The target was the PpiC domain of the chaperone SurA from Methylococcus capsulatus.

Target sequence: DREYRLGHILIATPREASPDEVKKARERADRVVKELKAGLDFKDASIRYSDDPQALEGGDLGWRKLSEIPSHIAEVVGGMKDGEVSDPIRSPGGYHIVKMLA

Starting nanobody, numbered sequentially rather than by an antibody scheme: EVQLQASGGGLVQAGGSLRLSCAASGSSFSNYLVAWYRQSPGKERELVAKSYDSLSYYADSVKGRFTISNDAAKNTVDLQMNSLKPEDTAVYYCNAFKSDKGRWSWDTTNVWGQGTQVTVSS

In silico complex, binder last:
């Protein structure tokens, strides 16, 4: 029943991404994580880098229960502290970067 | 499935203008994030502008000179490029992205158009 407030950035891969395309997407995602840990505001990072359609509104997903997100991402979120930014998380659509907002 | 066709490239002198058009077929741009990217020889592809709904973002290098707009009647997303510089020379690509299962994007549509060459002479 616990809810988490999450920020989200997607670094997308093509539908049938080659290994090179996946590698390049990971490198882009790693650079975004590095910038975030160096102090880049998450809303600004979402607007600038995220491929998610709603990212232009700042990437704030609002309050979510772990049951409302994919289990692989939920496992990462469940272990995060407030303010923590995840490493890139792979899905078929690309790499996800999540921040624990509350 | 949406298919994209980019057009409008060409040769133009510095200071000139071009209007690129990204036409969709098979579907409308409703609920898609539509972006223009460009790639110069020897460089990685870079974002130029992106648009979703009424919101837009521009790379610093083009801000104030380029305008992205949606024309629902023509089912296009256009890039108006003013005050062109030699460094704007590149192949320009349009991209449309839609997440089919909310913001987590594990069932996604990610489509690229063929590029259109823009050459800005000094």
């Amino acid at each position: 029943d616990r809810e988490y407030r999450l920020g989200h950035i997607l670094i997308a891969t093509p539908r049938e991404a080659s290994p090179d395309e996946v590698k390049k997407a990971r490198e882009r995602a790693d650079r975004v994580v590095k910038e975030l840990k160096a102090g880049l505001d998450f809303k600004d990072a979402s607007i600038r880098y995220s491929d998610d359609p709603q990212a232009l509104e700042g990437g704030d997903l609002g309050w979510r229960k772990l049951s409302e997100i994919p289990s692989h991402i939920a496992e990462v979120v469940g272990g995060m502290k407030d303010g923590e930014v995840s490493d890139p998380i792979r899905s078929p659509g690309g790499y996800h970067i999540v921040k624990m907002l509350a | 499935e949406v298919q994209l066709q980019a057009s409008g490239g060409g040769l133009v002198q510095a200071g000139g203008s071009l209007r690129l058009s990204c036409a969709a077929s098979g579907s409308s741009f409703s609920n898609y994030l539509v972006a223009w990217y460009r790639q110069s020889p020897g460089k990685e592809r870079e974002l130029v502008a992106k648009s979703y709904d009424s919101l837009s973002y521009y790379a610093d290098s083009v801000k104030g000179r380029f305008t992205i707009s949606n024309d629902a009647a023509k089912n296009t997303v256009d890039l108006q490029m003013n005050s062109l510089k030699p460094e704007d020379t590149a192949v320009y690509y349009c991209n449309a992205f839609k997440s089919d299962k909310g913001r987590w994007s594990w069932d996604t549509t990610n489509v690229w158009g063929q590029g259109t060459q823009v050459t800005v002479s000094s």

Every structure and outcome described here came from prediction, and none was measured.

The first trial changed the binder's tyrosine 52 to lysine, in CDR2, where the aromatic ring had rested against target Pro53. The mutation was predicted to be advantageous, and the variant became the current lead. Lys52 only grazed target Pro53 and Leu56, so direct contacts did not explain the gain. A positive charge may simply have suited a target loop that carried Asp51, Asp52 and Glu57.

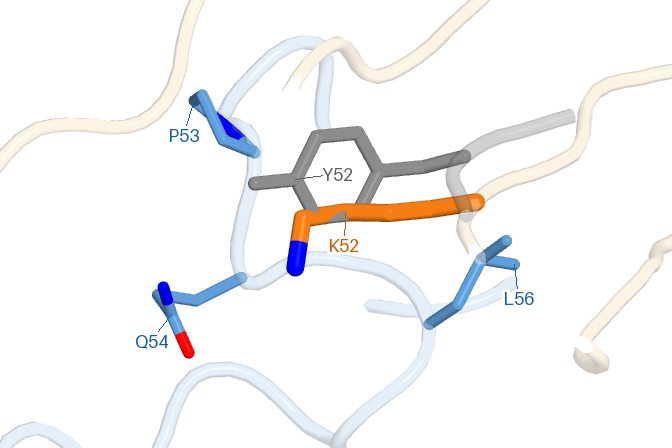
Tyrosine 52 to lysine, with the old side chain in gray, the new one in orange, and target Pro53, Gln54 and Leu56 in blue. Throughout, dashed lines are the polar contacts of just the one model drawn; only those that persist from model to model count as bonds in the text.

Next came arginine 103 to glutamine, in CDR3. In the current lead this arginine had no stable partner on the target. The prediction was essentially unchanged, and the mutation was not kept. Gln103 just brushed target Arg64, suggesting that neither side chain contributed much in this pose.

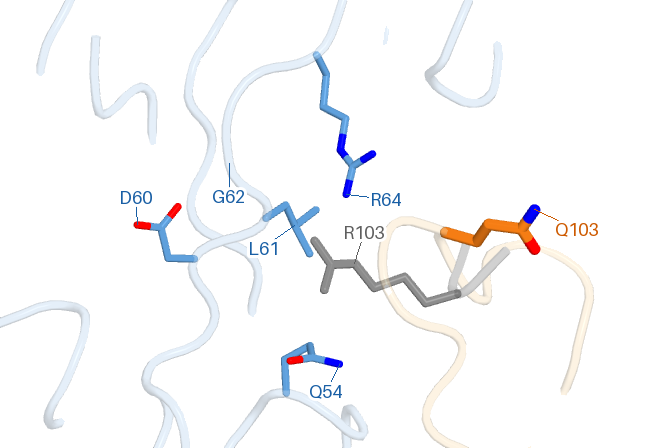
Arginine 103 to glutamine, near target Asp60, Leu61 and Arg64.

The third trial took lysine 50 to leucine. This CDR2 lysine had hydrogen-bonded to the backbone of target Ile47, Arg48 and Ser50 while lying against target Leu56. The predicted loss was large, and the lysine stayed. The variant could not be placed reliably on the target. Lysine's ammonium group can donate hydrogen bonds to the carbonyls exposed at the end of a helix, and leucine cannot, so the mutation probably removed an anchor.

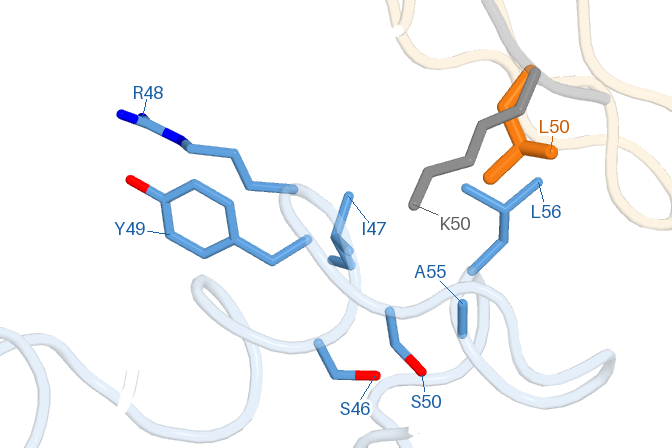
Lysine 50 to leucine, with the variant laid onto the earlier pose beside target Ile47, Arg48, Ser50 and Leu56.

Further along CDR2, tyrosine 57 to leucine replaced a ring that had lain across target Ile47 and Arg48. This variant underperformed the current lead in silico and was dropped. Leu57 still reached Ile47 but had lost Arg48. The broad face of tyrosine apparently covered this part of the target helix better than a shorter, branched side chain could.

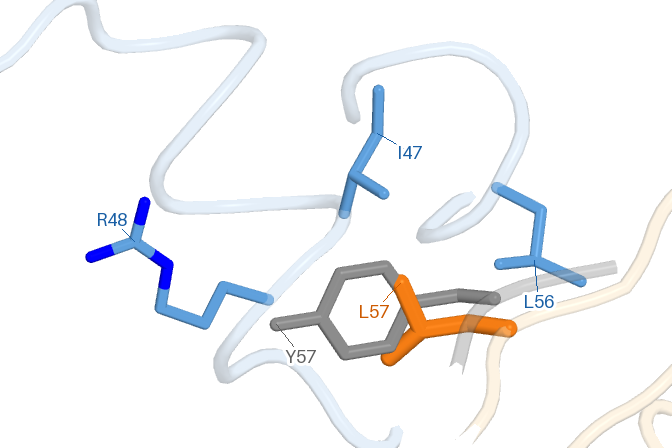
Tyrosine 57 to leucine, with target Ile47, Arg48 and Leu56.

The fifth trial moved to CDR1 and changed leucine 33 to valine. The leucine had sat against target Pro53 and Leu56. Valine came out behind in the prediction and was set aside. It kept Pro53 but no longer reached Leu56, and a new backbone hydrogen bond from binder Gly102 to target Arg64 did not make up the difference. The shorter side chain had likely given up packing with no local compensation.

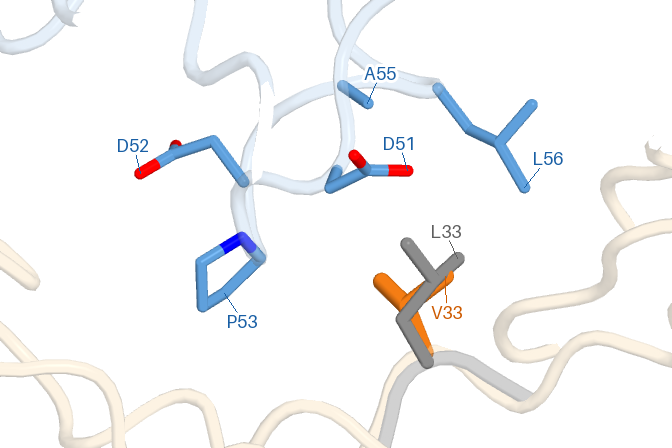
Leucine 33 to valine, facing target Asp51, Pro53 and Leu56.

Serine 56 to alanine altered a CDR2 residue that only skimmed target Leu56. The mutation was predicted to be tolerated, with no advantage, so the current lead stood. Alanine made the same glancing contact, which implied that the serine hydroxyl had been doing little at the interface.

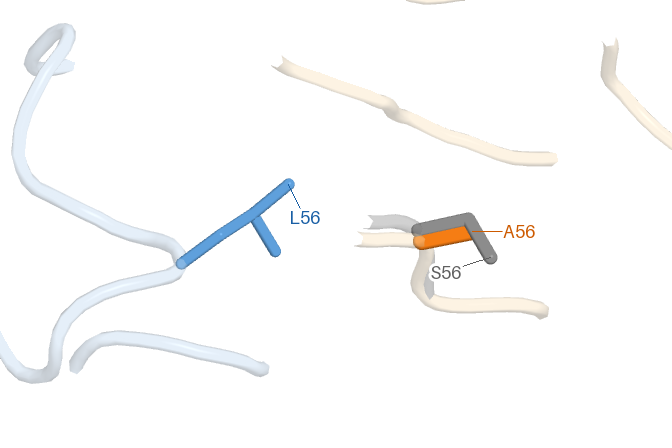
Binder serine 56 to alanine, next to target Leu56.

In the seventh trial the mutation was leucine 55 to tyrosine, at a CDR2 position in hydrophobic contact with target Leu56. The result was a predicted loss, and leucine was retained. Tyr55 held on to Leu56 and also reached target Glu57, while binder Lys52 settled against target Pro53. These added contacts did not account for the outcome, although a bulky ring beside a carboxylate may have carried a desolvation cost.

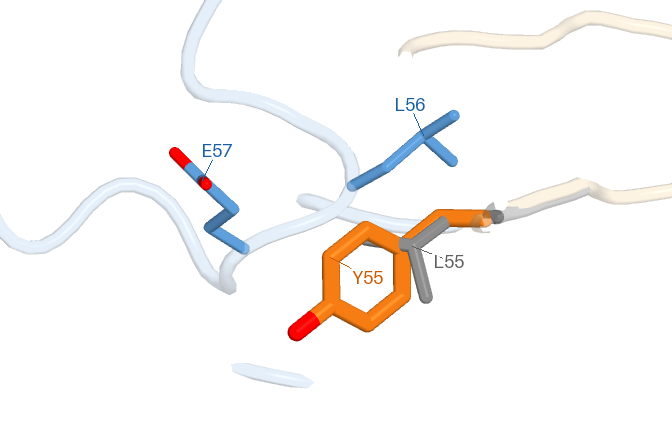
Leucine 55 to tyrosine, alongside target Leu56 and Glu57.

Leucine 33 to lysine then put a charge where CDR1 had made nonpolar contact with target Pro53 and Leu56. The variant came out level with the current lead in the prediction and was not adopted. Lys33 turned to target Asp51, lying against it and forming a salt bridge. Elsewhere, binder Lys52 picked up target Pro53, and binder Phe97 picked up target Ala12. The new interactions seemed to repay the lost packing about evenly.

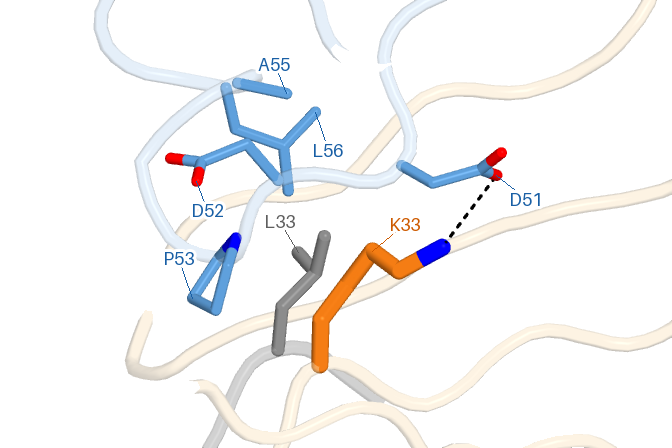
Leucine 33 to lysine, with target Asp51, Asp52, Pro53 and Leu56.

The ninth trial changed the same binder residue, leucine 33, to aspartate, again starting from its contacts with target Pro53 and Leu56. This was predicted to be severely damaging and was discarded. No dependable binding arrangement emerged. The likeliest cause was repulsion, since the mutation brought a carboxylate close to target Asp51 and Asp52 while also removing hydrophobic surface.

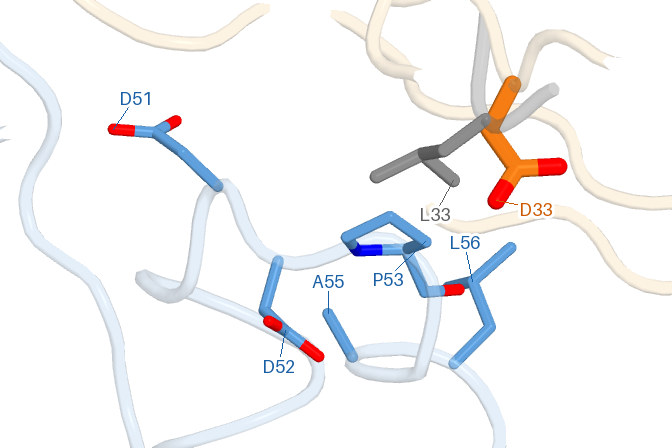
Leucine 33 to aspartate, with target Asp51, Asp52, Pro53 and Leu56.

Lysine 50 to glycine removed the CDR2 side chain that had touched target Leu56 and bonded to the backbone of target Ile47, Arg48 and Ser50. The variant fell far behind in the prediction, and Lys50 remained. As with leucine, the position of the nanobody on the target became uncertain. That both a hydrophobic side chain and none at all fared so poorly pointed to the lysine's charged, hydrogen-bonding tip as the important feature.

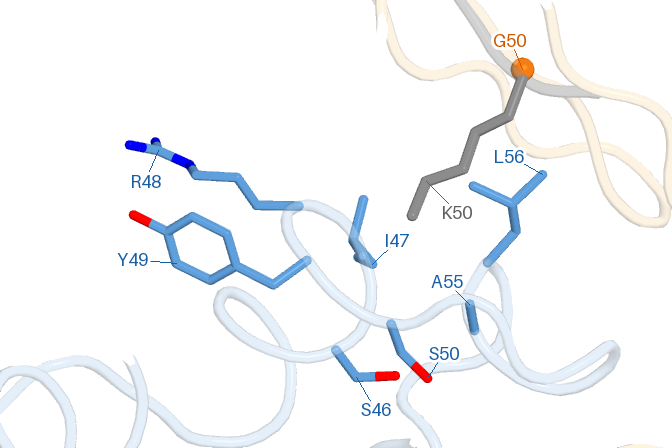
Lysine 50 to glycine, with the variant superimposed on the earlier pose near target Ile47, Arg48, Ser50 and Leu56.

The eleventh trial changed phenylalanine 97 to glycine, in CDR3. The ring had made contact with target Leu10, Asp51, Asp52 and Pro53. Its removal was tolerated in silico, though without a gain, and Phe97 was kept. Gly97 scarcely reached Pro53, but binder Asn110 now met target Ala12 and hydrogen-bonded to the backbone of target Asp51, and binder Trp112 leaned on target Pro14. Those contacts may have compensated for the missing ring.

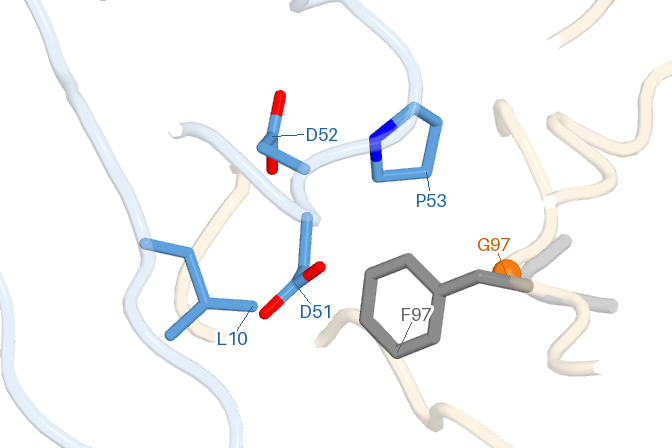
Phenylalanine 97 to glycine, among target Leu10, Asp51, Asp52 and Pro53.

Lysine 101 to serine followed, at a CDR3 position with no persistent target contact. The prediction showed neither gain nor loss, leaving the current lead in place. Serine found no partner either, so one unengaged polar residue had presumably just replaced another.

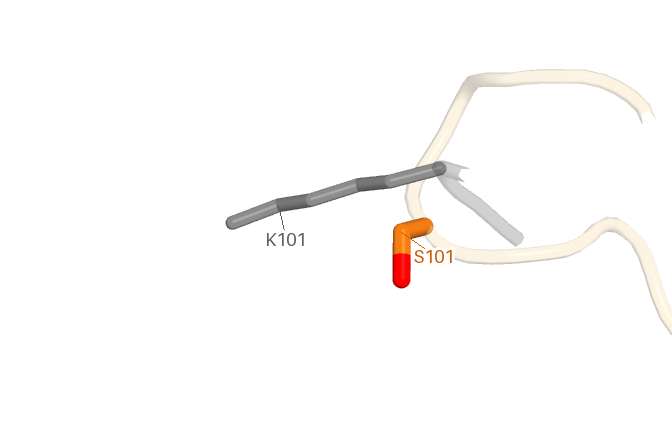
Lysine 101 to serine, with no target residue near enough to be drawn.

The thirteenth trial took asparagine 110 to tyrosine. In the current lead, this CDR3 residue had only fleeting contact with target Ala12 and Arg15. The two designs performed alike in silico, and the asparagine stayed. Tyr110 spread over target Ala12, Thr13 and Pro14, binder Trp112 also reached Pro14, and binder Phe97 traded target Leu10 for Ala12. The extra coverage of this loop may have been offset by the loss at Leu10.

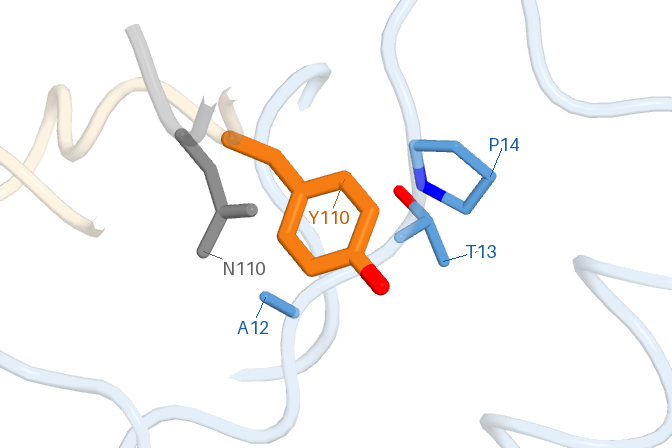
Asparagine 110 to tyrosine, beside target Ala12, Thr13 and Pro14.

Lysine 101 to tyrosine revisited the CDR3 lysine that lacked a steady partner. The variant outperformed the current lead in silico by a wide margin and replaced it. Tyr101 lay against target His8, Asp52 and Leu61, hydrogen-bonded to Asp52, and used its backbone to bond to target Arg64. The pose shifted too: binder Leu33 moved from target Pro53 to Asp52, binder Lys52 and Phe97 gained target Pro53 and Ala12 respectively, and binder Trp104 left target His8. A ring tipped with a hydroxyl probably suited this partly nonpolar, partly polar site, which neither lysine nor serine had engaged, though the rearrangement may have contributed.

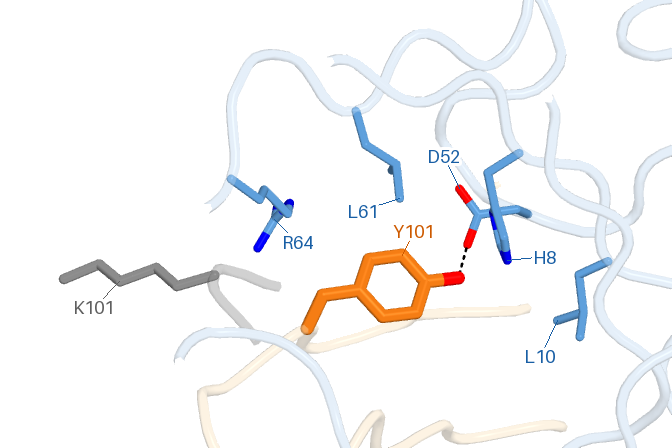
Lysine 101 to tyrosine, with the old binder laid onto the new pose near target His8, Asp52, Leu61 and Arg64.

In the fifteenth trial, serine 99 to isoleucine replaced a CDR3 residue that had hydrogen-bonded to target Asp52 and touched target Pro53. The mutation brought a predicted gain and was carried into the current lead. Ile99 kept the Pro53 contact and gave up the hydrogen bond. Binder Tyr101 acquired a hydrogen bond to target His8, while losing its packing against Asp52 and its backbone bond to target Arg64. A larger nonpolar side chain plausibly fitted the proline ring better, and the adjustment of Tyr101 may also have helped.

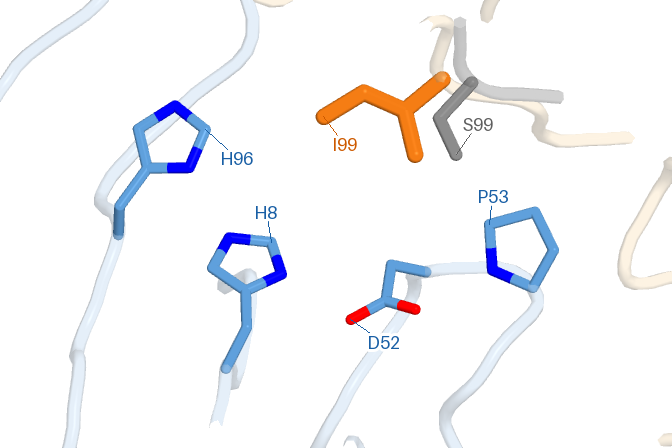
Serine 99 to isoleucine, with target His8, Asp52, Pro53 and His96.

Serine 56 to arginine placed a long, charged side chain at the CDR2 position that lightly touched target Leu56. The change was neutral in the prediction and was not retained. Arg56 did no more than graze the same leucine. With alanine and arginine both tolerated, this position appeared to lie on the rim of the interface.

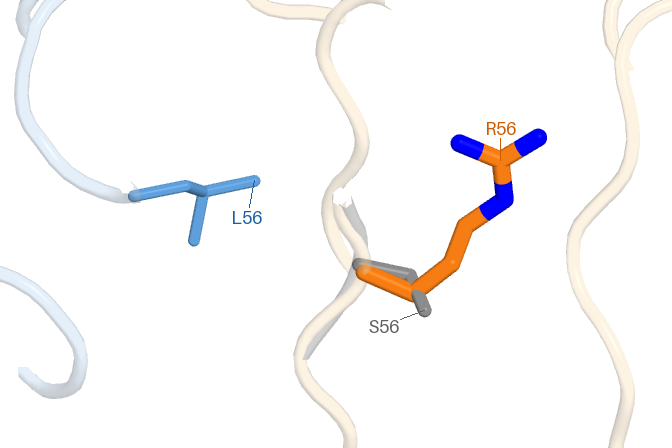
Binder serine 56 to arginine, close to target Leu56.

The seventeenth trial changed tyrosine 101 to glutamine. By then, this CDR3 tyrosine was hydrogen-bonded to target His8 and Asp52, with its ring against His8 and target Leu61. The mutation was predicted to be damaging, so Tyr101 stayed. Gln101 made only marginal contact with those residues and target Arg64. Hydrogen-bonding capacity alone seemed insufficient, probably because the rigid ring both supplied packing and positioned the hydroxyl.

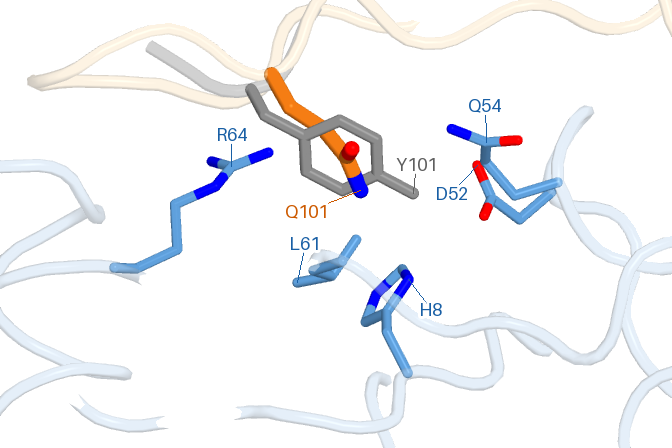
Tyrosine 101 to glutamine, amid target His8, Asp52, Leu61 and Arg64.

Serine 51 to asparagine involved another CDR2 residue in slight contact with target Leu56. The variant was on a par with the current lead in silico and was not taken forward. Asn51 touched the leucine just as lightly, and its amide apparently found nothing useful to bond with.

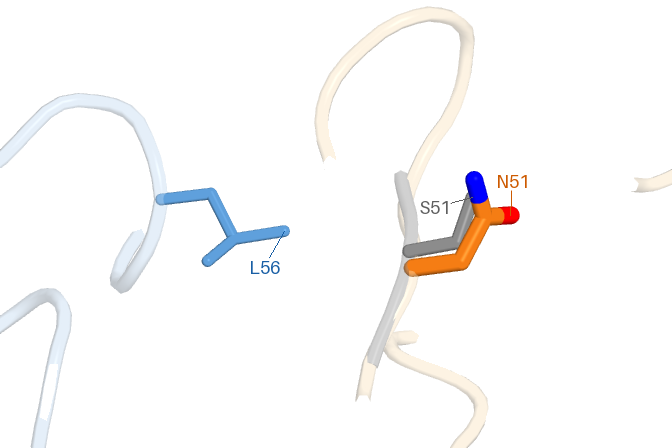
Binder serine 51 to asparagine, with target Leu56.

The best design overall was the one from the fifteenth trial, combining tyrosine 52 to lysine, lysine 101 to tyrosine and serine 99 to isoleucine. It came out far ahead of the starting nanobody in the prediction, with a confidently modelled interface.

Final sequence: EVQLQASGGGLVQAGGSLRLSCAASGSSFSNYLVAWYRQSPGKERELVAKSKDSLSYYADSVKGRFTISNDAAKNTVDLQMNSLKPEDTAVYYCNAFKIDYGRWSWDTTNVWGQGTQVTVSS

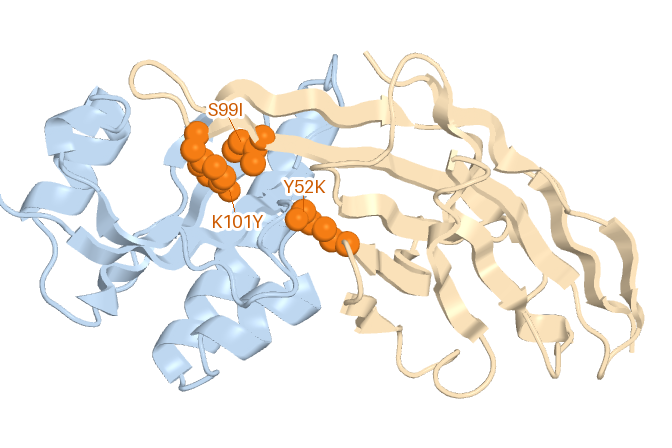
The final complex, with the target in pale blue, the binder in pale orange and the side chains that differ from the start as orange spheres.

Taken together, the predictions favored a binder that engaged the target loop from Ser50 to Leu56 and extended onto the strand residues His8 and Leu61. On the binder, that meant lysine at 50 to bond with the backbone at the end of the target helix, and tyrosine at 101 to combine ring packing with hydrogen bonds to target His8 and Asp52. Near target Pro53, isoleucine was preferred to serine at 99, and lysine to tyrosine at 52. Tyrosine at 57 covered target Ile47 and Arg48, while leucines at 33 and 55 met target Leu56, with lysine an acceptable alternative at 33. In the final model, binder Trp106 occupied much of the hydrophobic patch around target Ile69, Pro70 and Ile73 that binder Trp104 had first held, and binder Tyr37 bonded to target Asp51, but none of these positions was tested.

The substitutions tried at binder positions 51, 56, 97, 103 and 110 made little predicted difference. The predictions disfavored shortening Leu33 to valine, enlarging Leu55 to tyrosine, and giving up the rings of Tyr57 or Tyr101. Above all, they argued against losing binder Lys50 or placing a negative charge at position 33, next to the target's pair of aspartates.